# Reading a minibinder interface on a Mor domain protein

A lone tryptophan, the only one in its chain, sits among the helices of a largely hydrophobic site on a Mor transcription activator domain-containing protein from Massilia. That protein is our target, and the binder is a 63-residue design with an opening loop and two helices.

Target sequence: MQNENDIVGAFVNLVGATLGLSVFPPEKQQLIDSMLRMQWGGQEVYVKKSNVDPEARAVEIRAKYNGRNRKELMAEYNISRTQFYLVIKGD

Starting binder: SLLSHELSDETDAVFLEKLETDFRSFMNGLGRGESSADVERRVAAEIQRSAVEAILEVARRNQ

In silico complex, binder last:
């Protein structure tokens, strides 16, 4: 269930309302929601901080990182190179 | 669903790229203090346009 005070959630709801749920089912909405939260997580958001838990995701990334799989982890978690380095250094 | 028959995995990828731009427009409008109704109406039109453009872009690639 989405947080209505979250700017990412409001946008995803707008997409669904615009295109219809049969075109944009909850599965695709969740994908976009997660992608936007990862991309914009840690930035100041006018309405409210993303409710994605960056620390929990950072713990997963650190547990999976073997020194050679940066690009795979970036793709899996949909994060930028800068965000990846912050996760690893912020250990 | 009508559009899901027209949306391939390739079309979804292109559409998601375009939605990032639409999201930025949404954030910028709200951040500038435009009314949420005005921002939503404008951005909804952009979202519809993005969906159509994604379909057309992929159709052109496959010719």
């Amino acid at each position: 269930m989405q947080n209505e005070n979250d700017i990412v959630g409001a946008f995803v709801n707008l997409v669904g309302a615009t295109l219809g749920l049969s075109v944009f089912p909850p599965e695709k909405q969740q994908l976009i929601d997660s992608m936007l939260r990862m991309q914009w997580g840690g930035q100041e958001v006018y309405v409210k901080k993303s409710n994605v838990d960056p620390e929990a995701r950072a713990v997963e990334i650190r547990a999976k990182y073997n020194g050679r799989n940066r690009k795979e982890l970036m793709a899996e978690y949909n994060i930028s190179r800068t965000q990846f380095y912050l996760v690893i250094k912020g250990d | 669903s009508l559009l899901s028959h027209e949306l391939s995995d390739e079309t979804d990828a292109v559409f998601l790229e375009k939605l990032e731009t639409d999201f930025r427009s949404f954030m910028n409008g709200l951040g500038r203090g435009e009314s949420s109704a005005d921002v939503e109406r404008r951005v909804a039109a952009e979202i519809q346009r993005s969906a159509v453009e994604a379909i057309l872009e992929v159709a052109r690639r496959n010719q």

All structures here are computed, and every effect on binding is a judgment drawn from a model's assessment of the interface, not a measurement. Each mutant is built on and compared with the incumbent, the best design so far. Mutations are always in the binder.

## R24W

What happens when a tryptophan in helix 1 meets the target's own?

Prediction: The mutant ranks about the same, so the starting design remains the incumbent. Both arginine and tryptophan lie against target W40. Each offers a flat group and a long reach, which may make them interchangeable here.

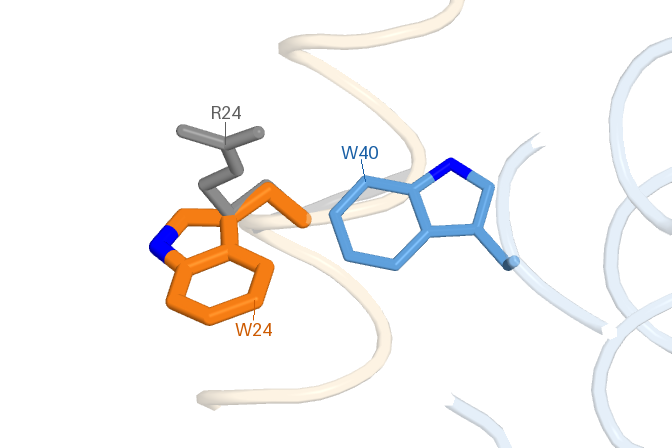
R24W beside target W40, with the old binder laid onto the new pose, the old side chain gray, the new one orange and the target blue. Throughout, dashed lines are the polar contacts of just the one model drawn; the text counts only contacts that most of the models share.

## A44Q

How does glutamine fare in place of a small alanine in helix 2?

Prediction: The ranking hardly moves, and alanine stays. A44 touches target T18, while glutamine also hydrogen bonds to it and reaches target L14. Binder L16 picks up target M35 too. The new bond may only repay the cost of taking an amide out of water.

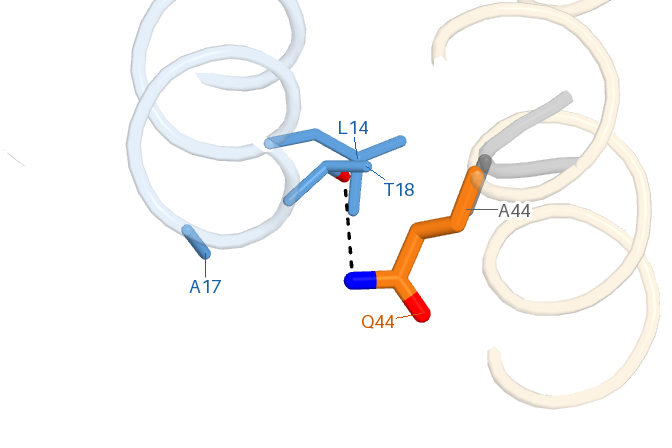
A44Q with target L14, A17 and T18.

## E40P

What does a proline do at this point in helix 2?

Prediction: It ranks level with the incumbent and is not kept. Proline rests on target L14 as glutamate does, and binder L16 again meets target M35. Proline often disrupts helices, but the model tolerates it here, and the contact apparently needs no charge.

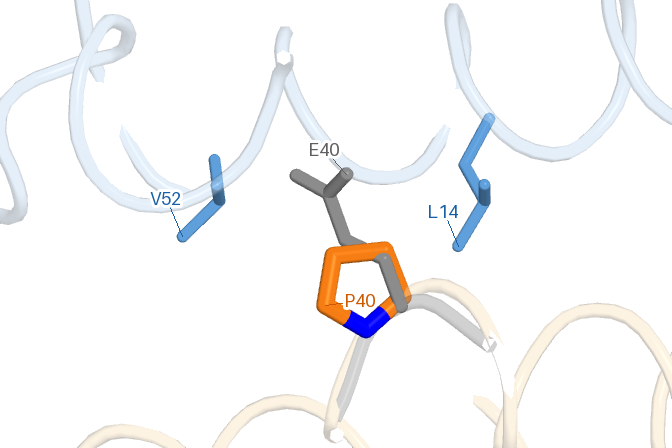
E40P with target L14 and V52, the old binder overlaid on the new pose.

## F26I

Can isoleucine take the place of a helix 1 phenylalanine?

Prediction: This mutant ranks worse, so F26 stays. The ring spans target I7, A10, F11 and L14. The model cannot place the mutant reliably, leaving its contacts unknown, but a shorter side chain that branches near the backbone may fit this broad patch poorly.

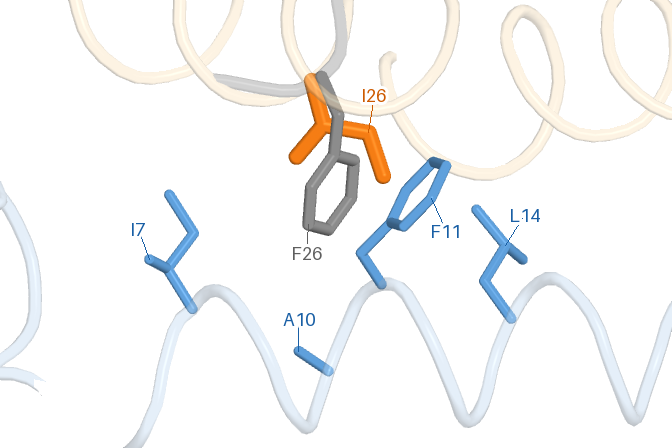
F26I laid onto the earlier design's pose, with target I7, A10, F11 and L14.

## S1V

Does a valine at the very start of the binder matter?

Prediction: The result is a tie, and serine remains. Neither residue holds a steady contact with the target. The pose does shift: binder E6 gains a backbone hydrogen bond with target S22 and touches target P25 and K28, while binder Q48 loses its packing against target T18.

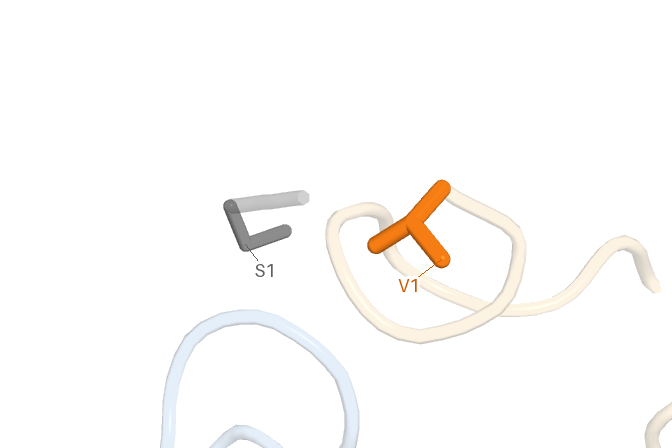
S1V, the old binder overlaid on the new pose, with no target residue near enough to draw.

## K18L

What comes of trading a helix 1 lysine for leucine?

Prediction: The rank is essentially unchanged, and lysine stays. Neither side chain engages the target steadily, so the added hydrophobic surface has no evident partner. New contacts elsewhere, from binder L7 to target V23 and K28 and from binder L16 to target M35, bring no clear advantage.

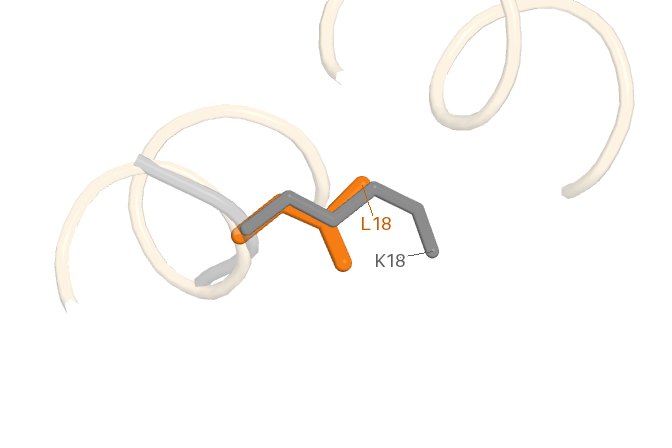
K18L, with no target residue in drawing range.

## D12L

What if leucine replaces an aspartate early in helix 1?

Prediction: The mutant ranks better and becomes the incumbent. D12 forms a salt bridge with target K28, whereas leucine packs against that lysine, whose long hydrocarbon stem can suit a nonpolar neighbor.

The pose shifts, and binder E6 takes over the salt bridge, touches target P25 and makes a backbone hydrogen bond with target S22. Binder Q48 loosens from target T18. S1V produces a similar rearrangement without a gain, which suggests that the benefit lies in the leucine packing, the relocated salt bridge or both.

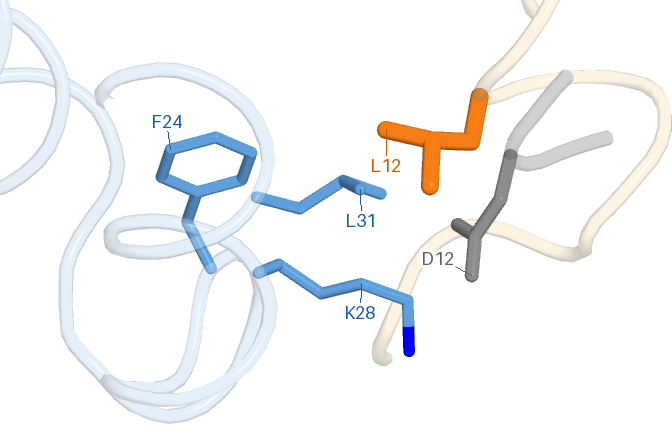
D12L with target F24, K28 and L31.

## L16Y

One turn along, how does tyrosine compare with leucine?

Prediction: Tyrosine ranks better, making D12L+L16Y the incumbent. It keeps leucine's contacts with target I32 and M35, extends to L36, and hydrogen bonds to Q39 and the M35 backbone. A ring tipped with a hydroxyl seems well matched to a hydrophobic patch with a polar rim.

Elsewhere, binder L3 reaches target L19, binder E6 packs against target K28, and the backbones of binder L7 and target V23 pair up. Binder F15 gives up target F24.

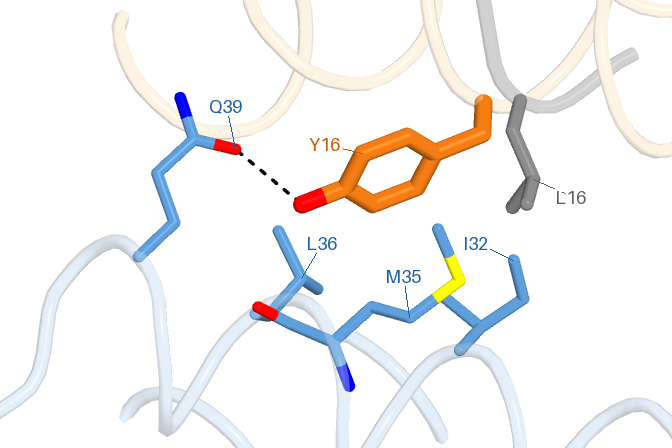
L16Y with target I32, M35, L36 and Q39.

## Q48R

What follows when a helix 2 glutamine becomes arginine?

Prediction: The design ranks far worse, and glutamine is retained. Q48 only grazes target T18 and L19, and arginine finds no steady partner. The pose shifts, target K28 loses its packing with binder E6 and its salt bridge with binder D9, and binder L12 leaves target I32. Those losses may explain the drop, though the local contacts do not show why arginine causes them.

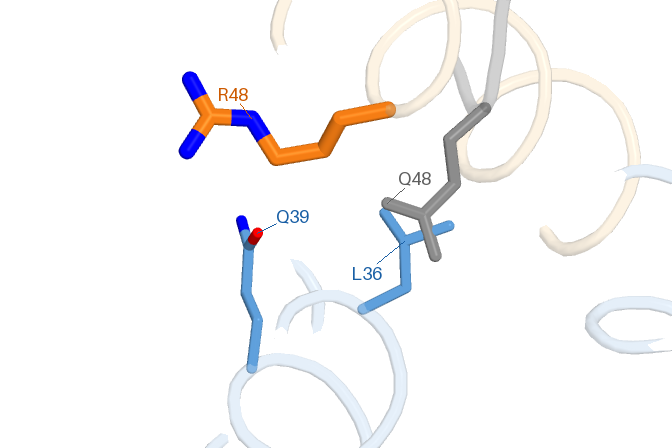
Q48R with target L36 and Q39, the old binder overlaid on the new pose.

## R24I

Back at position 24, how does isoleucine do?

Prediction: It ranks worse, so arginine stays. Isoleucine still meets target W40, and binder F15 regains target F24, but the loop contacts that arrive with L16Y disappear. Since arginine and tryptophan both serve, isoleucine's short, branched shape is a likelier cause than the loss of charge.

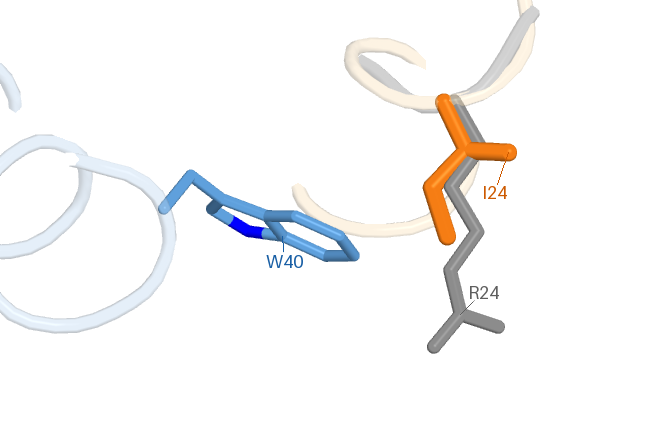
R24I with target W40, the old binder overlaid on the new pose.

## E20Q

Does it matter whether this helix 1 side chain ends in an acid or an amide?

Prediction: The amide ranks better, and E20Q joins the incumbent. Glutamate packs against target Q39 and hydrogen bonds to it, while glutamine keeps just the bond. The contacts alone do not explain the gain. Perhaps a neutral group is less costly to shield from water at the edge of the site.

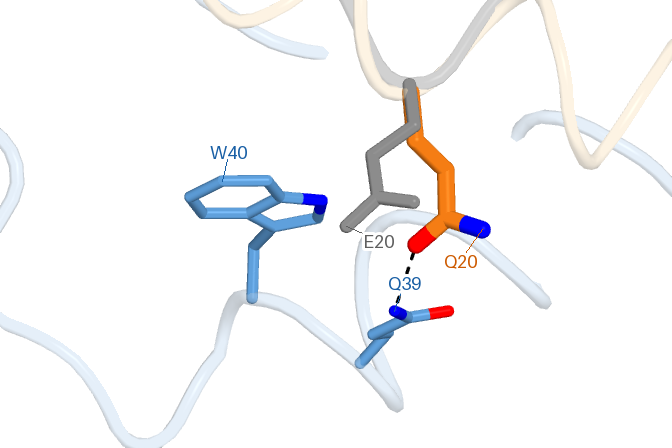
E20Q with target Q39 and W40.

## H5R

What does arginine do in place of the opening loop's histidine?

Prediction: The two rank alike, and histidine remains. Each merely brushes target S22 and V23, probably too lightly for its chemistry to count.

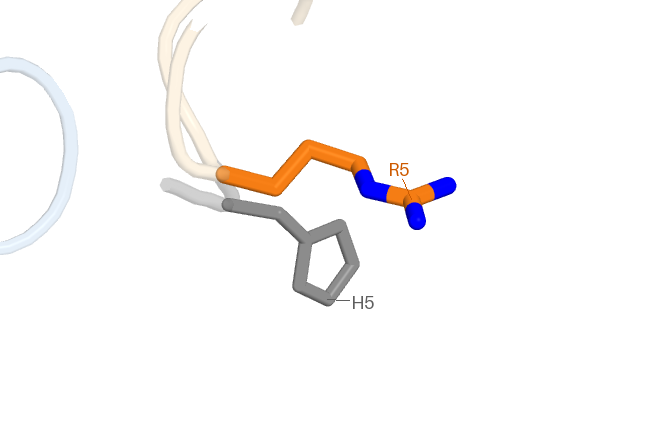
H5R, with no target residue close enough to show.

## L3I

Can the loop tell leucine from its isomer?

Prediction: Isoleucine ranks worse and is dropped. Leucine bridges target L19 and V23, but isoleucine reaches only V23. Target K28 also loses packing from binder E6, a backbone hydrogen bond from L7 and the salt bridge from D9. Leucine's reach may anchor the whole loop.

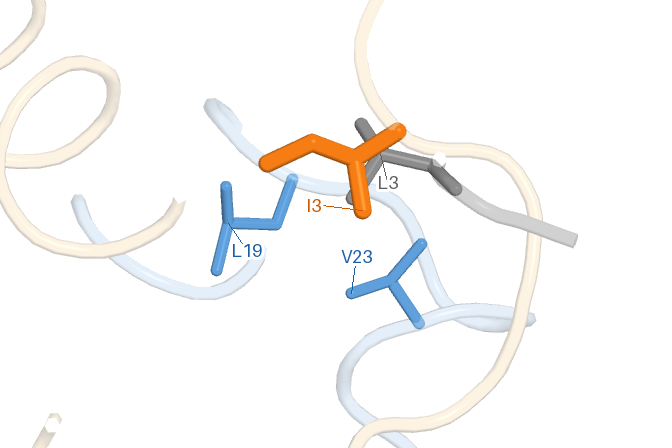
L3I with target L19 and V23.

## R32K

What about exchanging one positive residue for another late in helix 1?

Prediction: There is no real change in rank, and arginine stays. It skims target N51, while lysine skims target N78. The mutant lacks the hydrogen bonds from binder Y16 and Q20 to target Q39, and the packing of binder E6 against target K28, so be wary of treating any of these as essential.

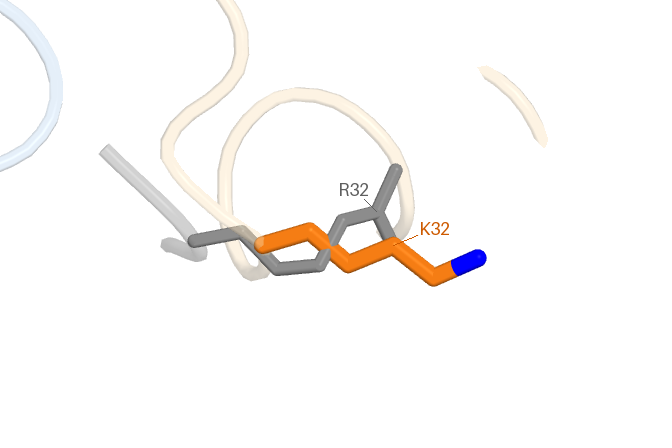
R32K, with no target residue near enough to draw.

## F26M

How does methionine fare at position 26?

Prediction: It ranks about even with phenylalanine, which is retained. Methionine covers target I7, A10 and F11, though it misses L14. Set beside F26I, this suggests that the patch needs hydrophobic reach, which a flexible chain can supply as well as a ring.

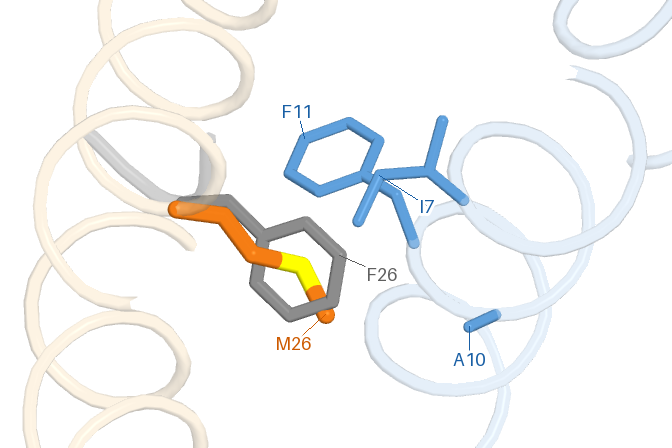
F26M with target I7, A10 and F11, the old binder overlaid on the new pose.

## Q20Y

What happens with another tyrosine one turn beyond binder Y16?

Prediction: This one ranks worse, so glutamine stays. Tyrosine lies against target L36 and Q39 but forfeits the hydrogen bond to Q39. Binder I47 gains target L19, while binder D9 loses its salt bridge to target K28 and binder L12 leaves target F24. The ring's bulk may disturb how the helix sits.

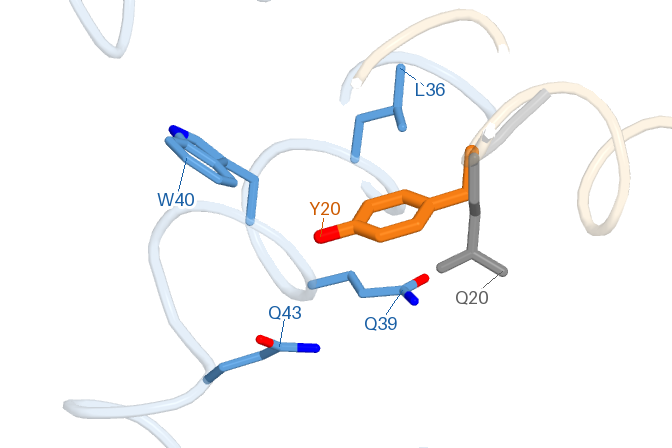
Q20Y with target L36, Q39, W40 and Q43, the old binder overlaid on the new pose.

## L12D

With binder Y16 and Q20 in place, what does aspartate do at position 12?

Prediction: The mutant ranks far worse, and leucine is kept. L12 now nestles among target F24, K28 and I32. Aspartate holds only K28, by packing and a salt bridge. The pose shifts, parting binder L3 from target L19 and binder E6 from target S22 and P25.

New contacts from binder L19 to target I32 and binder I47 to target L19 do not compensate. The swap in both directions suggests a hydrophobic niche, despite the lysine beside it.

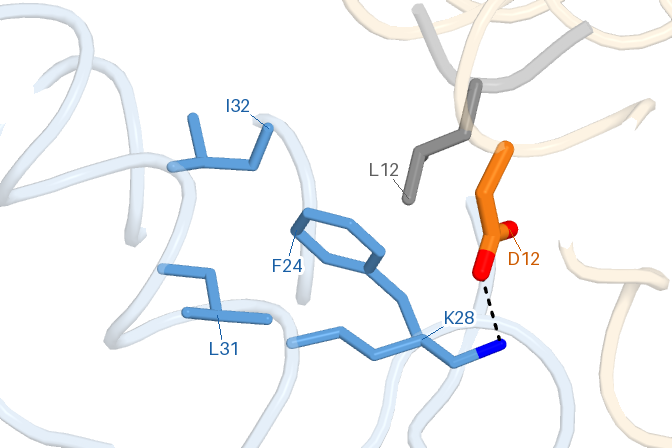
L12D with target F24, K28, L31 and I32.

## R32T

How does position 32 respond to a small, uncharged threonine?

Prediction: The ranking holds steady, and the incumbent stands. Arginine's faint contact with target N51 goes, and threonine makes no lasting one. Neither length nor charge seems important here.

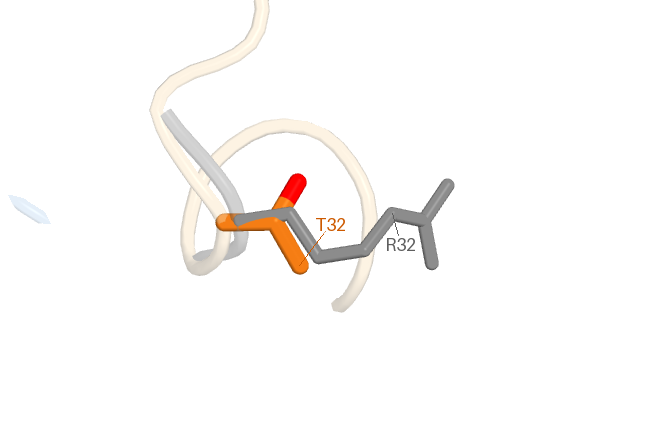
R32T, the old binder overlaid on the new pose, with no target residue in drawing range.

## S8D

What does a negative charge do just before helix 1?

Prediction: Aspartate ranks much like serine and is not adopted. Both have only a glancing contact with target K28, and binder D9 loses its salt bridge to that lysine. Placing an acid near a base does not guarantee a useful pair.

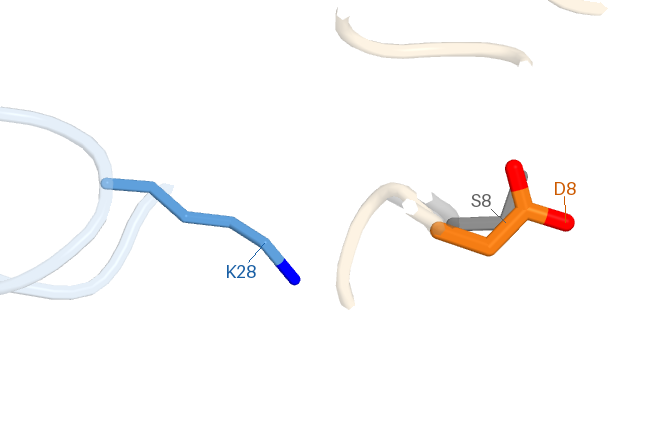
S8D with target K28, the old binder overlaid on the new pose.

## D12L+L16Y+E20Q

The best design in the series carries D12L+L16Y+E20Q. It ranks far better than the start, and its interface is predicted with confidence.

Final binder: SLLSHELSDETLAVFYEKLQTDFRSFMNGLGRGESSADVERRVAAEIQRSAVEAILEVARRNQ

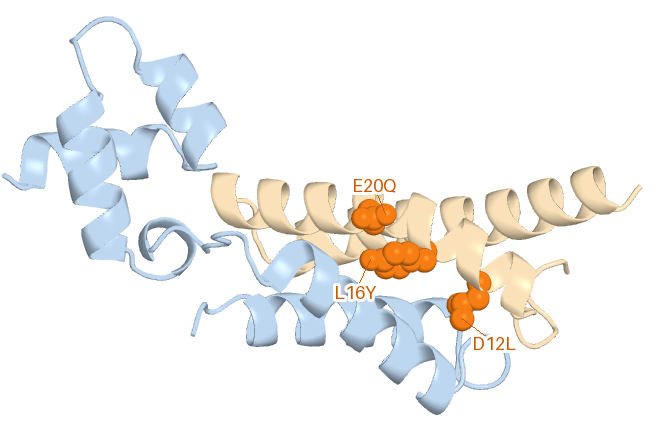
The whole final complex, with the target pale blue, the binder pale orange and the side chains that differ from the start as orange spheres.

## What this target wants from a binder

The predictions favor a hydrophobic face on helix 1 with a neutral polar edge. That means leucine at binder position 12 against target F24, K28 and I32, tyrosine at 16 across target I32, M35 and L36, and glutamine at 20 beside target Q39. Position 26 accepts phenylalanine or methionine, and position 24 accepts arginine or tryptophan against target W40.

In the binder's loop, they favor leucine at 3, reaching target L19 and V23. The modelled backbones of binder E6 and L7 pair with target S22 and V23, while binder E6 and D9 balance the charge of target K28. Binder F15, L19, F23, M27, L30, V43 and I47 supply much of the remaining hydrophobic contact, although no mutant tests them.

The predictions weigh most heavily against aspartate at binder position 12 and arginine at 48, and also disfavor tyrosine at 20 and isoleucine at 3, 24 or 26. They are indifferent to the mutations tried at 1, 5, 8, 18, 32, 40 and 44, even where those add contacts.